A tyrosine on one helix of the IS66 family transposase from Limosilactobacillus reuteri marks this binding site, with leucines and a second tyrosine nearby and arginines and lysines all around. The partner was a 64-residue helical minibinder. All structures and binding outcomes here were computed, and none was measured experimentally.

Target sequence: MSIWTAYCLVHIRREFYHITCLLNKEQLKNSKAYRVLQLMRPIFHEEKQLTYSNHKEKLVQRRLHVKPLMDKLYTYLENISFPQGRLKAAINNALKLRKRVYQIFEDGRVPLTNNPVEQAIRPSTLIRKNSLFAKSSA

Starting binder: SYEEDLEMVPIMRFLIEMNQEDPPPPLEDLEAHRRRIRNNIDDPDMVADLLAKVDAIEARVLAQ

Predicted starting complex, target first:
């Protein structure tokens, strides 16, 4: 379903978050699921910080600021050796959905999140022509 | 122990912040996180500080 495709990254994040809920404190701080979440947070942060006037500019900004972080996430996922149980299922699902997730780098109209109210009512003041470099230097 | 609590607070804070904005978490996830905070941190002041952050997220979710 195409709407489901647009929200794949949010579902992937939720699966790793729920894995962390099963871990005790010793397991959690050293867990691969926690590391995946650490790699995912800047993706959502950078997407939220993008400035653009139209969907074509949004696409350029995503490729510049978001795609390197997504590539880092998927490199990490590909290099996890011998995952077990729910972690294996979450990794395999994320890898299976890679092409659908990467559609955000082919079409600026494809949403990264599933908050349609916010997308439909976004005020023009959230779209700025300010310097984009300050946000990518973190 | 206090040292263990100091180690866990940044992790609990990260997990709170991870879910705070887009999309907002379902309320059951917030309650599960409250339980996790209480189960992993002994210092009552550290627990209270983290639970206040969860309460703030819940208030924003309910205001929508």
């Amino acid at each position: 379903m195409s709407i489901w495709t647009a929200y794949c990254l949010v579902h992937i994040r939720r699966e790793f978050y729920h894995i962390t809920c099963l871990l005790n404190k010793e397991q959690l701080k050293n867990s691969k699921a926690y590391r995946v979440l650490q790699l995912m947070r800047p993706i959502f942060h950078e997407e939220k910080q993008l400035t653009y006037s139209n969907h074509k500019e949004k696409l350029v900004q995503r490729r510049l600021h978001v795609k390197p972080l997504m590539d880092k996430l998927y490199t990490y996922l590909e290099n996890i050796s011998f995952p077990q149980g729910r972690l294996k299922a979450a990794i395999n699902n994320a890898l299976k959905l890679r092409k659908r997730v990467y559609q955000i780098f082919e079409d600026g109209r494809v949403p990264l999140t599933n908050n349609p109210v916010e997308q439909a009512i976004r005020p023009s003041t959230l779209i700025r022509k300010n310097s984009l470099f300050a946000k990518s230097s973190a | 122990s206090y040292e263990e609590d100091l180690e866990m607070v940044p992790i609990m804070r990260f997990l709170i912040e991870m879910n705070q904005e887009d999309p907002p978490p379902p309320l059951e996830d917030l309650e599960a996180h409250r339980r996790r905070i209480r189960n992993n941190i002994d210092d009552p002041d550290m627990v209270a500080d983290l639970l206040a952050k969860v309460d703030a997220i819940e208030a924003r979710v309910l205001a929508q």

The binder laid its first helix across the target's Tyr17, Leu28, Tyr34 and Leu37, with a loop and the second helix adding mostly polar contacts. Each design was made from, and compared with, the best so far, called the reference. Mutations were always in the binder.

The first design changed Glu17 to Lys and Asp22 to Asn. Glu17 had formed a salt bridge with target Arg41, while Asp22, in the loop, only grazed target Arg13, Thr113 and Asn115. The result was a large predicted loss. No reliable pose emerged, plausibly because a lysine would repel the arginine that the glutamate had attracted.

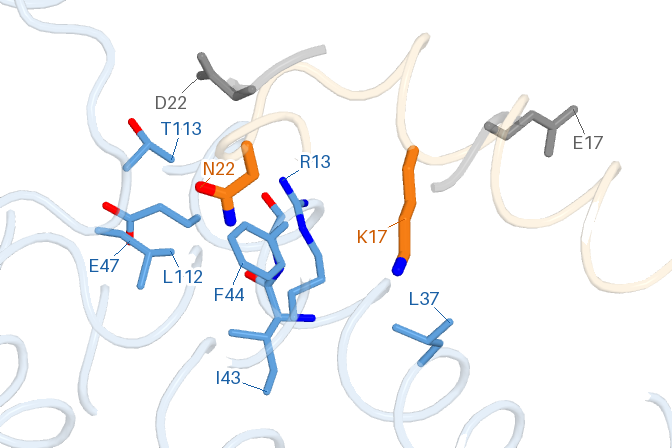
Glu17 to Lys and Asp22 to Asn near target Arg13, Leu37, Phe44 and Thr113, with old side chains gray, new ones orange and target residues blue. In every panel, a dashed line is a polar contact in that particular model; the description keeps to bonds found in a majority of the models.

Next came Met8 to Ser and Phe14 to Ile, both on the first helix. Met8 had rested on target Lys25, and Phe14 against target Tyr34, Leu37, Gln38 and Arg41. A large loss was predicted, and the binder could not be placed with confidence. Both replacements were smaller and probably left hydrophobic surface uncovered.

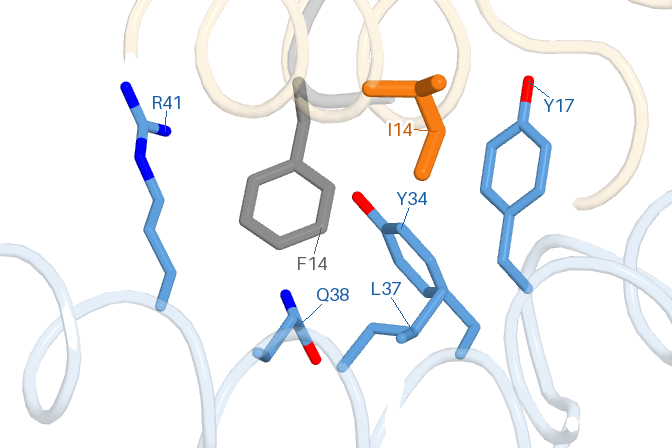
Phe14 to Ile among target Tyr34, Leu37, Gln38 and Arg41.

Glu21 to Gln neutralized a loop residue paired with target Lys48, and Glu28 to Asp shortened a second-helix residue with no steady partner. This was a predicted loss, with an uncertain pose. The missing charge may have mattered, as may aspartate's poorer fit in a helix.

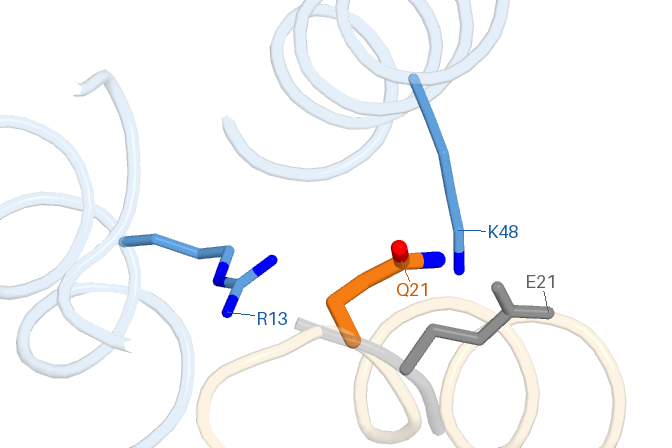
Glu21 to Gln beside target Arg13 and Lys48.

Glu17 to Trp, at the bridge to target Arg41, was combined with Arg36 to His. From the second helix, Arg36 had hydrogen-bonded to target Tyr17 and Thr20 and leaned on Cys21. The pair brought a large predicted loss and no dependable pose. Tryptophan lacks the charge, and histidine probably lacked the reach.

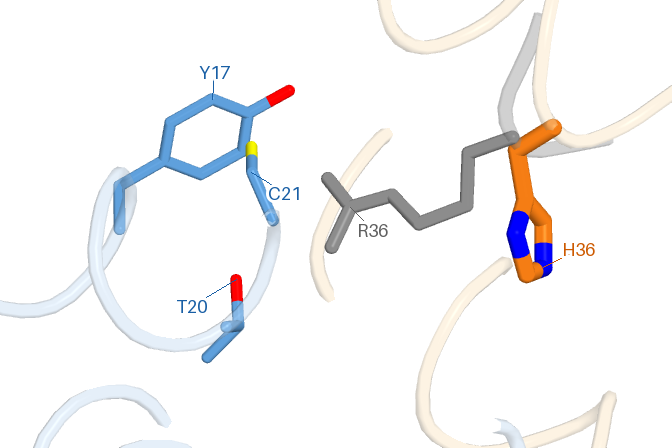
Arg36 to His near target Tyr17, Thr20 and Cys21.

The same positions then took Glu17 to Gln and Arg36 to Gln. Again the predicted loss was large and the placement unresolved. Glutamine can hydrogen-bond, so polarity alone seemed insufficient at one or both positions.

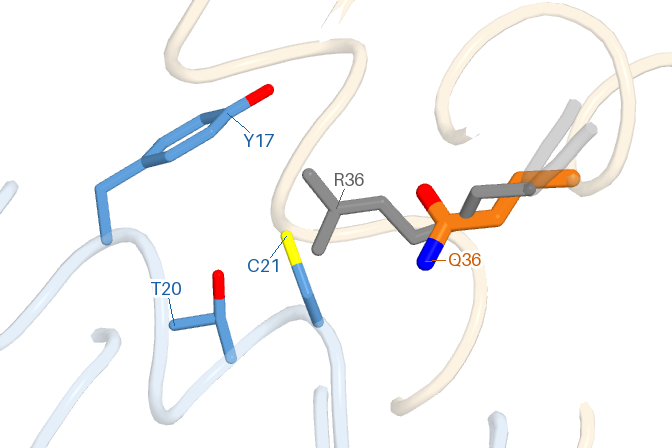
Arg36 to Gln with target Tyr17, Thr20 and Cys21.

Phe14 to His altered the ring lying against target Tyr34 and Leu37, while Glu21 to Ser removed the partner of target Lys48. A large predicted loss followed, without a trustworthy pose. The smaller, more polar ring may have suited that hydrophobic patch poorly, though the lost charge could also have been responsible.

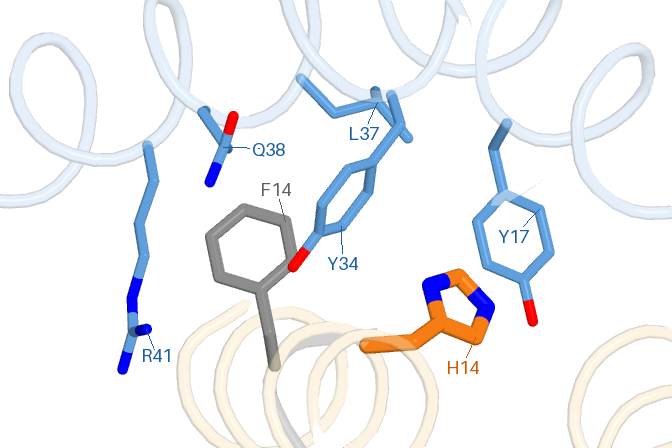
Phe14 to His facing target Tyr34, Leu37, Gln38 and Arg41.

Another design changed Leu15 to Tyr and Pro26 to Lys. Leu15 had touched target Tyr17, and Pro26, in the loop, target Arg14. It gave a large predicted loss and no settled pose. The lysine could have loosened the loop and repelled the arginine, or the tyrosine's hydroxyl could have been awkward to bury.

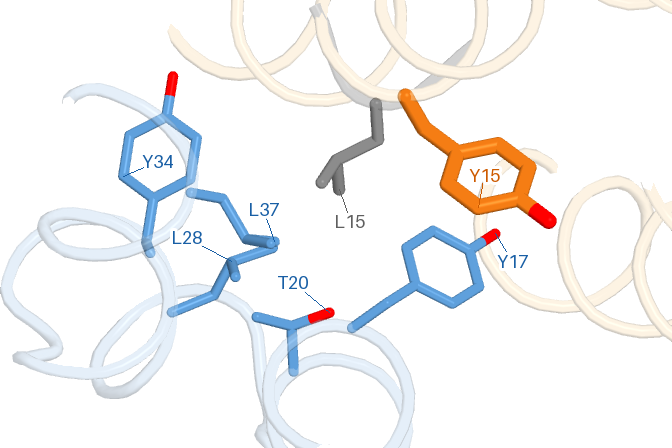
Leu15 to Tyr among target Tyr17, Thr20, Leu28, Tyr34 and Leu37.

Tyr2 to Glu, at a position with no lasting target contact, came with Asn40 to Phe, where the second helix met target Lys25. The predicted loss was large. With no reliable pose, the contacts offered no explanation, and neither mutation could be singled out.

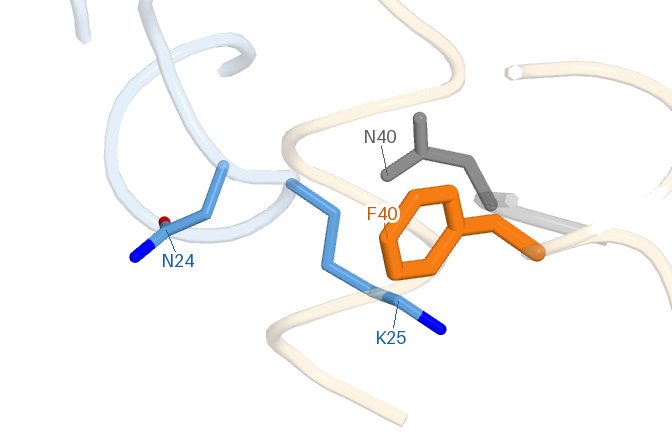
Asn40 to Phe beside target Asn24 and Lys25.

Ile11 to Leu reshaped a side chain nestled against target Leu28, Lys29 and Tyr34, and Arg36 to Ile replaced the hydrogen-bond donor to target Tyr17 and Thr20. The outcome was a predicted loss. In a shifted pose, Leu11 kept the same partners and Ile36 lay against target Thr20 and Leu28. Binder Asp5 found target Lys25, but binder Asn19 left target Tyr17. The new contacts apparently did not repay the arginine's hydrogen bonds.

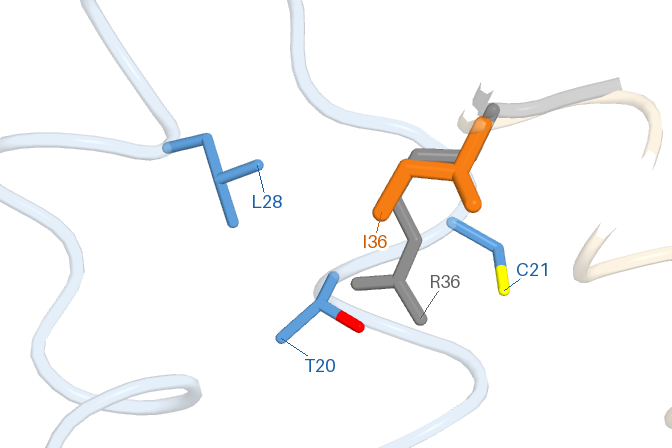
Arg36 to Ile with target Thr20, Cys21 and Leu28.

Ile11 to Thr, at the contact with target Leu28, was paired with Asp29 to Glu. Binder Asp29 had made a salt bridge to target Arg14 and a hydrogen bond to target His18. This produced a large predicted loss and left the pose in doubt. Threonine put a hydroxyl in a greasy spot, and the longer acid may have overshot its partners.

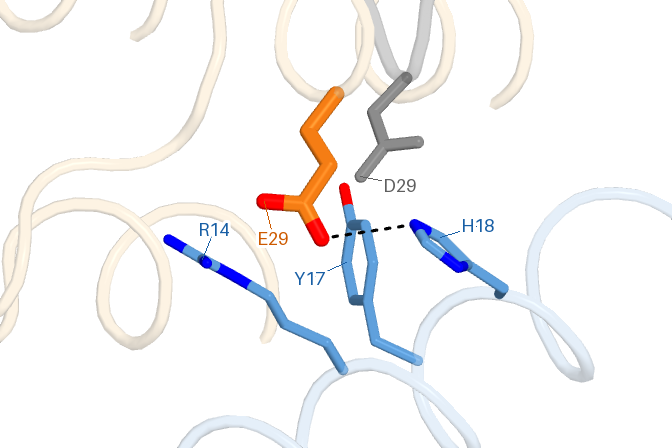
Asp29 to Glu near target Arg14, Tyr17 and His18.

Ile11 to Leu returned alongside Glu7 to Gln, which neutralized a residue bridged to target Lys29. There was a large predicted loss, with no credible placement. Leucine had kept its contacts earlier, making the lost charge a reasonable suspect, although leucine was never tested alone.

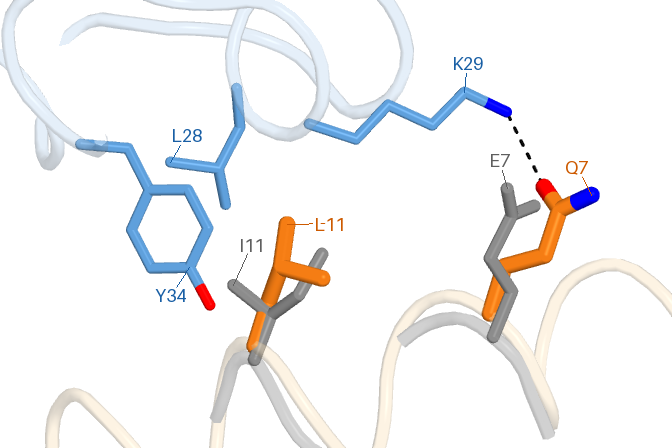
Ile11 to Leu and Glu7 to Gln against target Leu28, Lys29 and Tyr34.

Glu7 to Asn and Ile11 to Ser shortened the same two neighbors of target Lys29. Predicted binding showed a large loss, and the pose was again indeterminate. The design presumably gave up both the ion pair and the hydrophobic cover over target Leu28 and Tyr34.

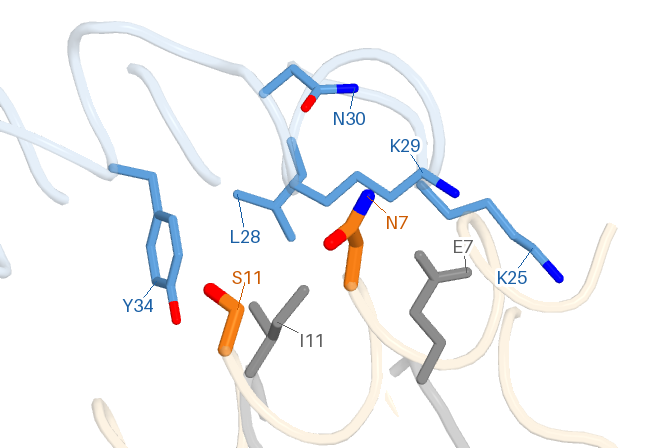
Glu7 to Asn and Ile11 to Ser near target Leu28, Lys29 and Tyr34.

Asn19 to Phe and Asn40 to Phe replaced amides that had touched target Tyr17 and Lys25, respectively. The result was a large predicted gain, and this design became the reference. Phe19 stayed against the tyrosine, while Phe40 spread over target Asn24, Lys25 and Leu28, with a backbone hydrogen bond to Lys25. The rings probably buried more nonpolar surface. Since Phe40 had also appeared in a losing design, either Phe19 was needed or Tyr2 to Glu had been costly there.

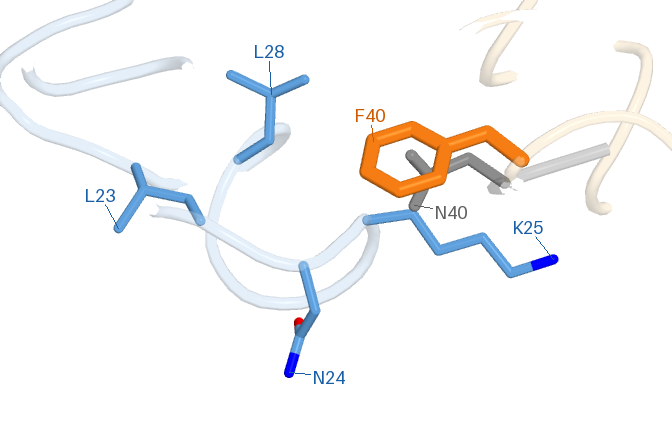
Asn40 to Phe with target Leu23, Asn24, Lys25 and Leu28.

With both phenylalanines carried forward, the next design changed Glu21 to Trp and Gln64 to Ser. Glu21 now bridged target Arg13 and Arg14, while the terminal Gln64 had no steady contact. A large predicted loss resulted, with no convincing pose. The likelier cause was exchanging an acid for a bulky neutral ring beside those arginines.

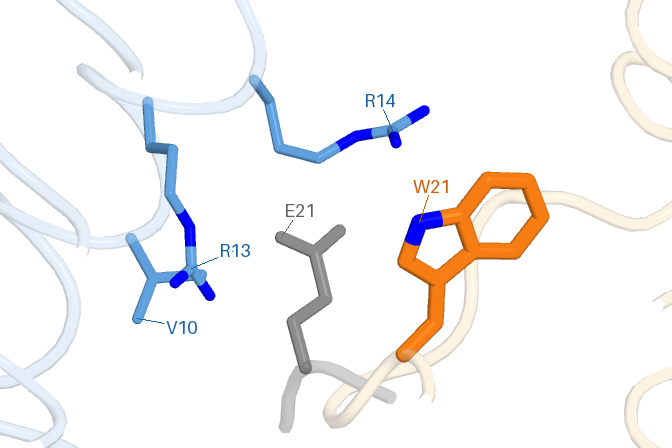
Glu21 to Trp beside target Val10, Arg13 and Arg14.

Asp22 to Ala removed an acid touching target Asn115 and close to the like charge of target Glu118, and Phe40 to Gln removed the ring over target Asn24, Lys25 and Leu28. This gave a predicted loss. The pose shifted, Ala22 had no steady partner, and Gln40 held only target Lys25. Reduced packing at position 40 was a plausible cause, though not an isolated one.

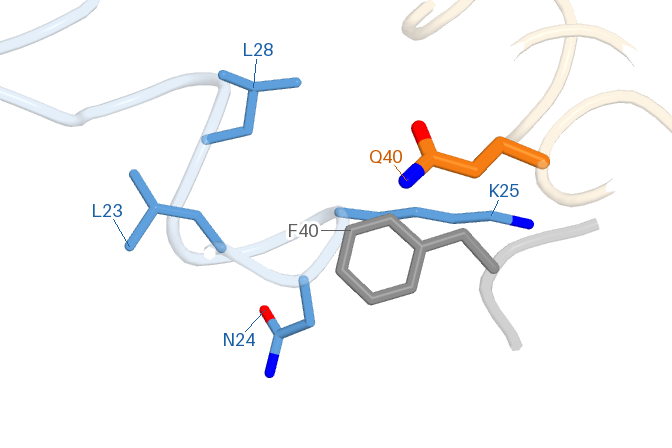
Phe40 to Gln near target Leu23, Asn24, Lys25 and Leu28.

Glu7 to Asp and Glu17 to Lys altered the salt bridges to target Lys29 and Arg41. The prediction was a large loss, with the binder's position uncertain. Aspartate preserved its charge, so the reversal facing the arginine seemed the more probable cause.

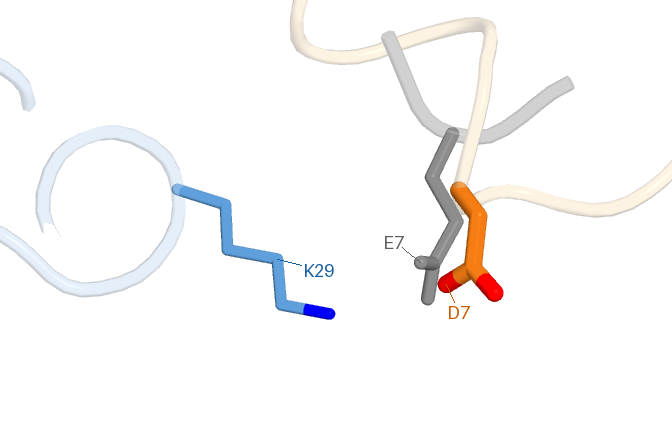
Glu7 to Asp beside target Lys29.

Ile11 to Pro and Leu15 to Glu changed the hydrophobic residues against target Leu28, Lys29 and Tyr34, and against target Tyr17, respectively. The predicted loss was large. The binder moved, Pro11 only brushed target Tyr34, and Glu15 reached target Arg13 while still touching Tyr17. Proline probably distorted the helix, and a new salt bridge did not rescue the design.

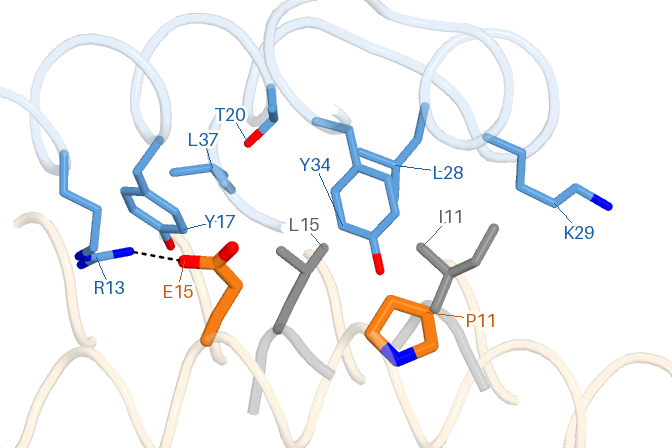
Leu15 to Glu and Ile11 to Pro with target Arg13, Tyr17, Leu28 and Tyr34.

Glu7 to Asp, at the bridge to target Lys29, was then tried with Gln64 to Met at the free end. Predicted binding was essentially unchanged, and the reference stood. Asp7 kept the bridge and Met64 stayed clear of the target. The shorter acid appeared to be tolerated, which pointed to Lys17 as the problem in the earlier pairing.

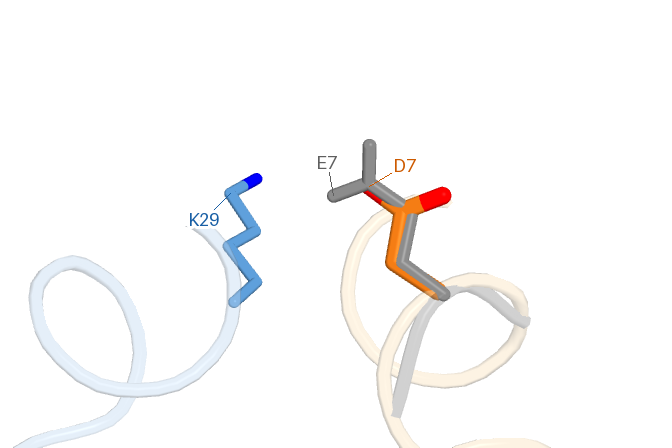
Glu7 to Asp with target Lys29.

Leu15 to Phe enlarged the residue touching target Tyr17, and Ala48 to Ser changed a third-helix position with no target contact. This brought a large predicted gain and a new reference. Phe15 reached target Tyr17, Thr20, Leu28, Tyr34 and Leu37, while Ser48 stayed off the interface and binder Arg36 gave up its hydrogen bond to target Tyr17. The ring most likely filled a hollow that leucine had only partly occupied. Tyrosine's earlier result here could have reflected its hydroxyl or the accompanying Lys26.

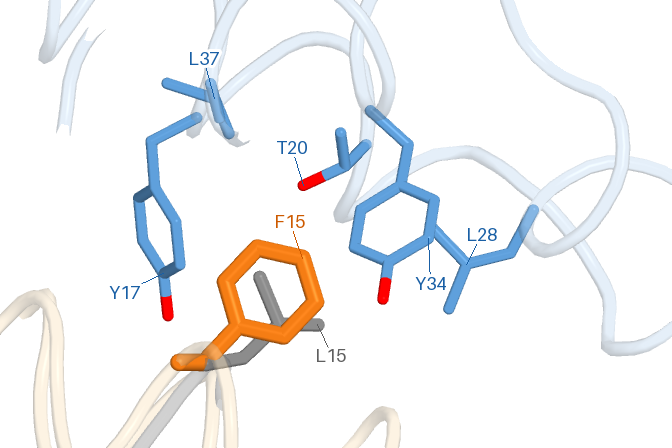
Leu15 to Phe among target Tyr17, Thr20, Leu28, Tyr34 and Leu37.

That design was the best overall, carrying Leu15 to Phe, Asn19 to Phe, Asn40 to Phe and Ala48 to Ser. It had a confidently modelled interface and a large predicted gain over the start.

Final binder: SYEEDLEMVPIMRFFIEMFQEDPPPPLEDLEAHRRRIRNFIDDPDMVSDLLAKVDAIEARVLAQ

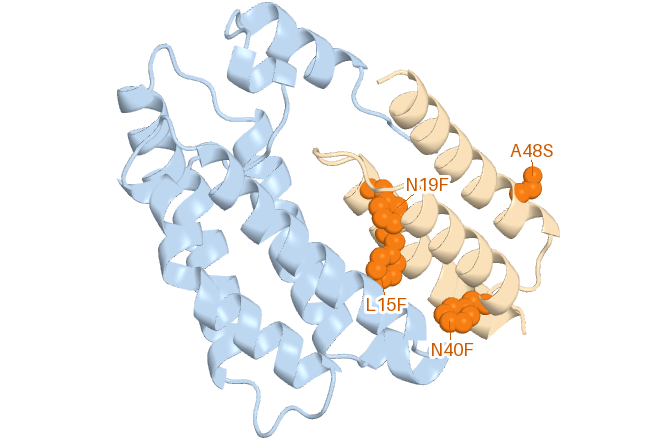
The final complex, with the target pale blue, the binder pale orange and side chains that differ from the start as orange spheres.

The predictions favored a hydrophobic center built from binder Ile11, Phe14 and Phe15 against target Tyr17, Leu28, Tyr34 and Leu37, extended by Phe19 on target Tyr17 and Phe40 over target Lys25 and Leu28. Around it they favored acids facing the basic rim: binder Glu or Asp at 7 for target Lys29, Glu17 for target Arg41, Asp29 for target Arg14, and Glu21 in the loop, whose partner varied between models. Binder Arg36, hydrogen-bonded to target Thr20, was best retained. Because mutations came in pairs, these individual preferences remained inferences. The changes to avoid, by these predictions, were small or polar residues in the center, proline in its stretch of helix, and neutral or positive replacements for the bridging acids.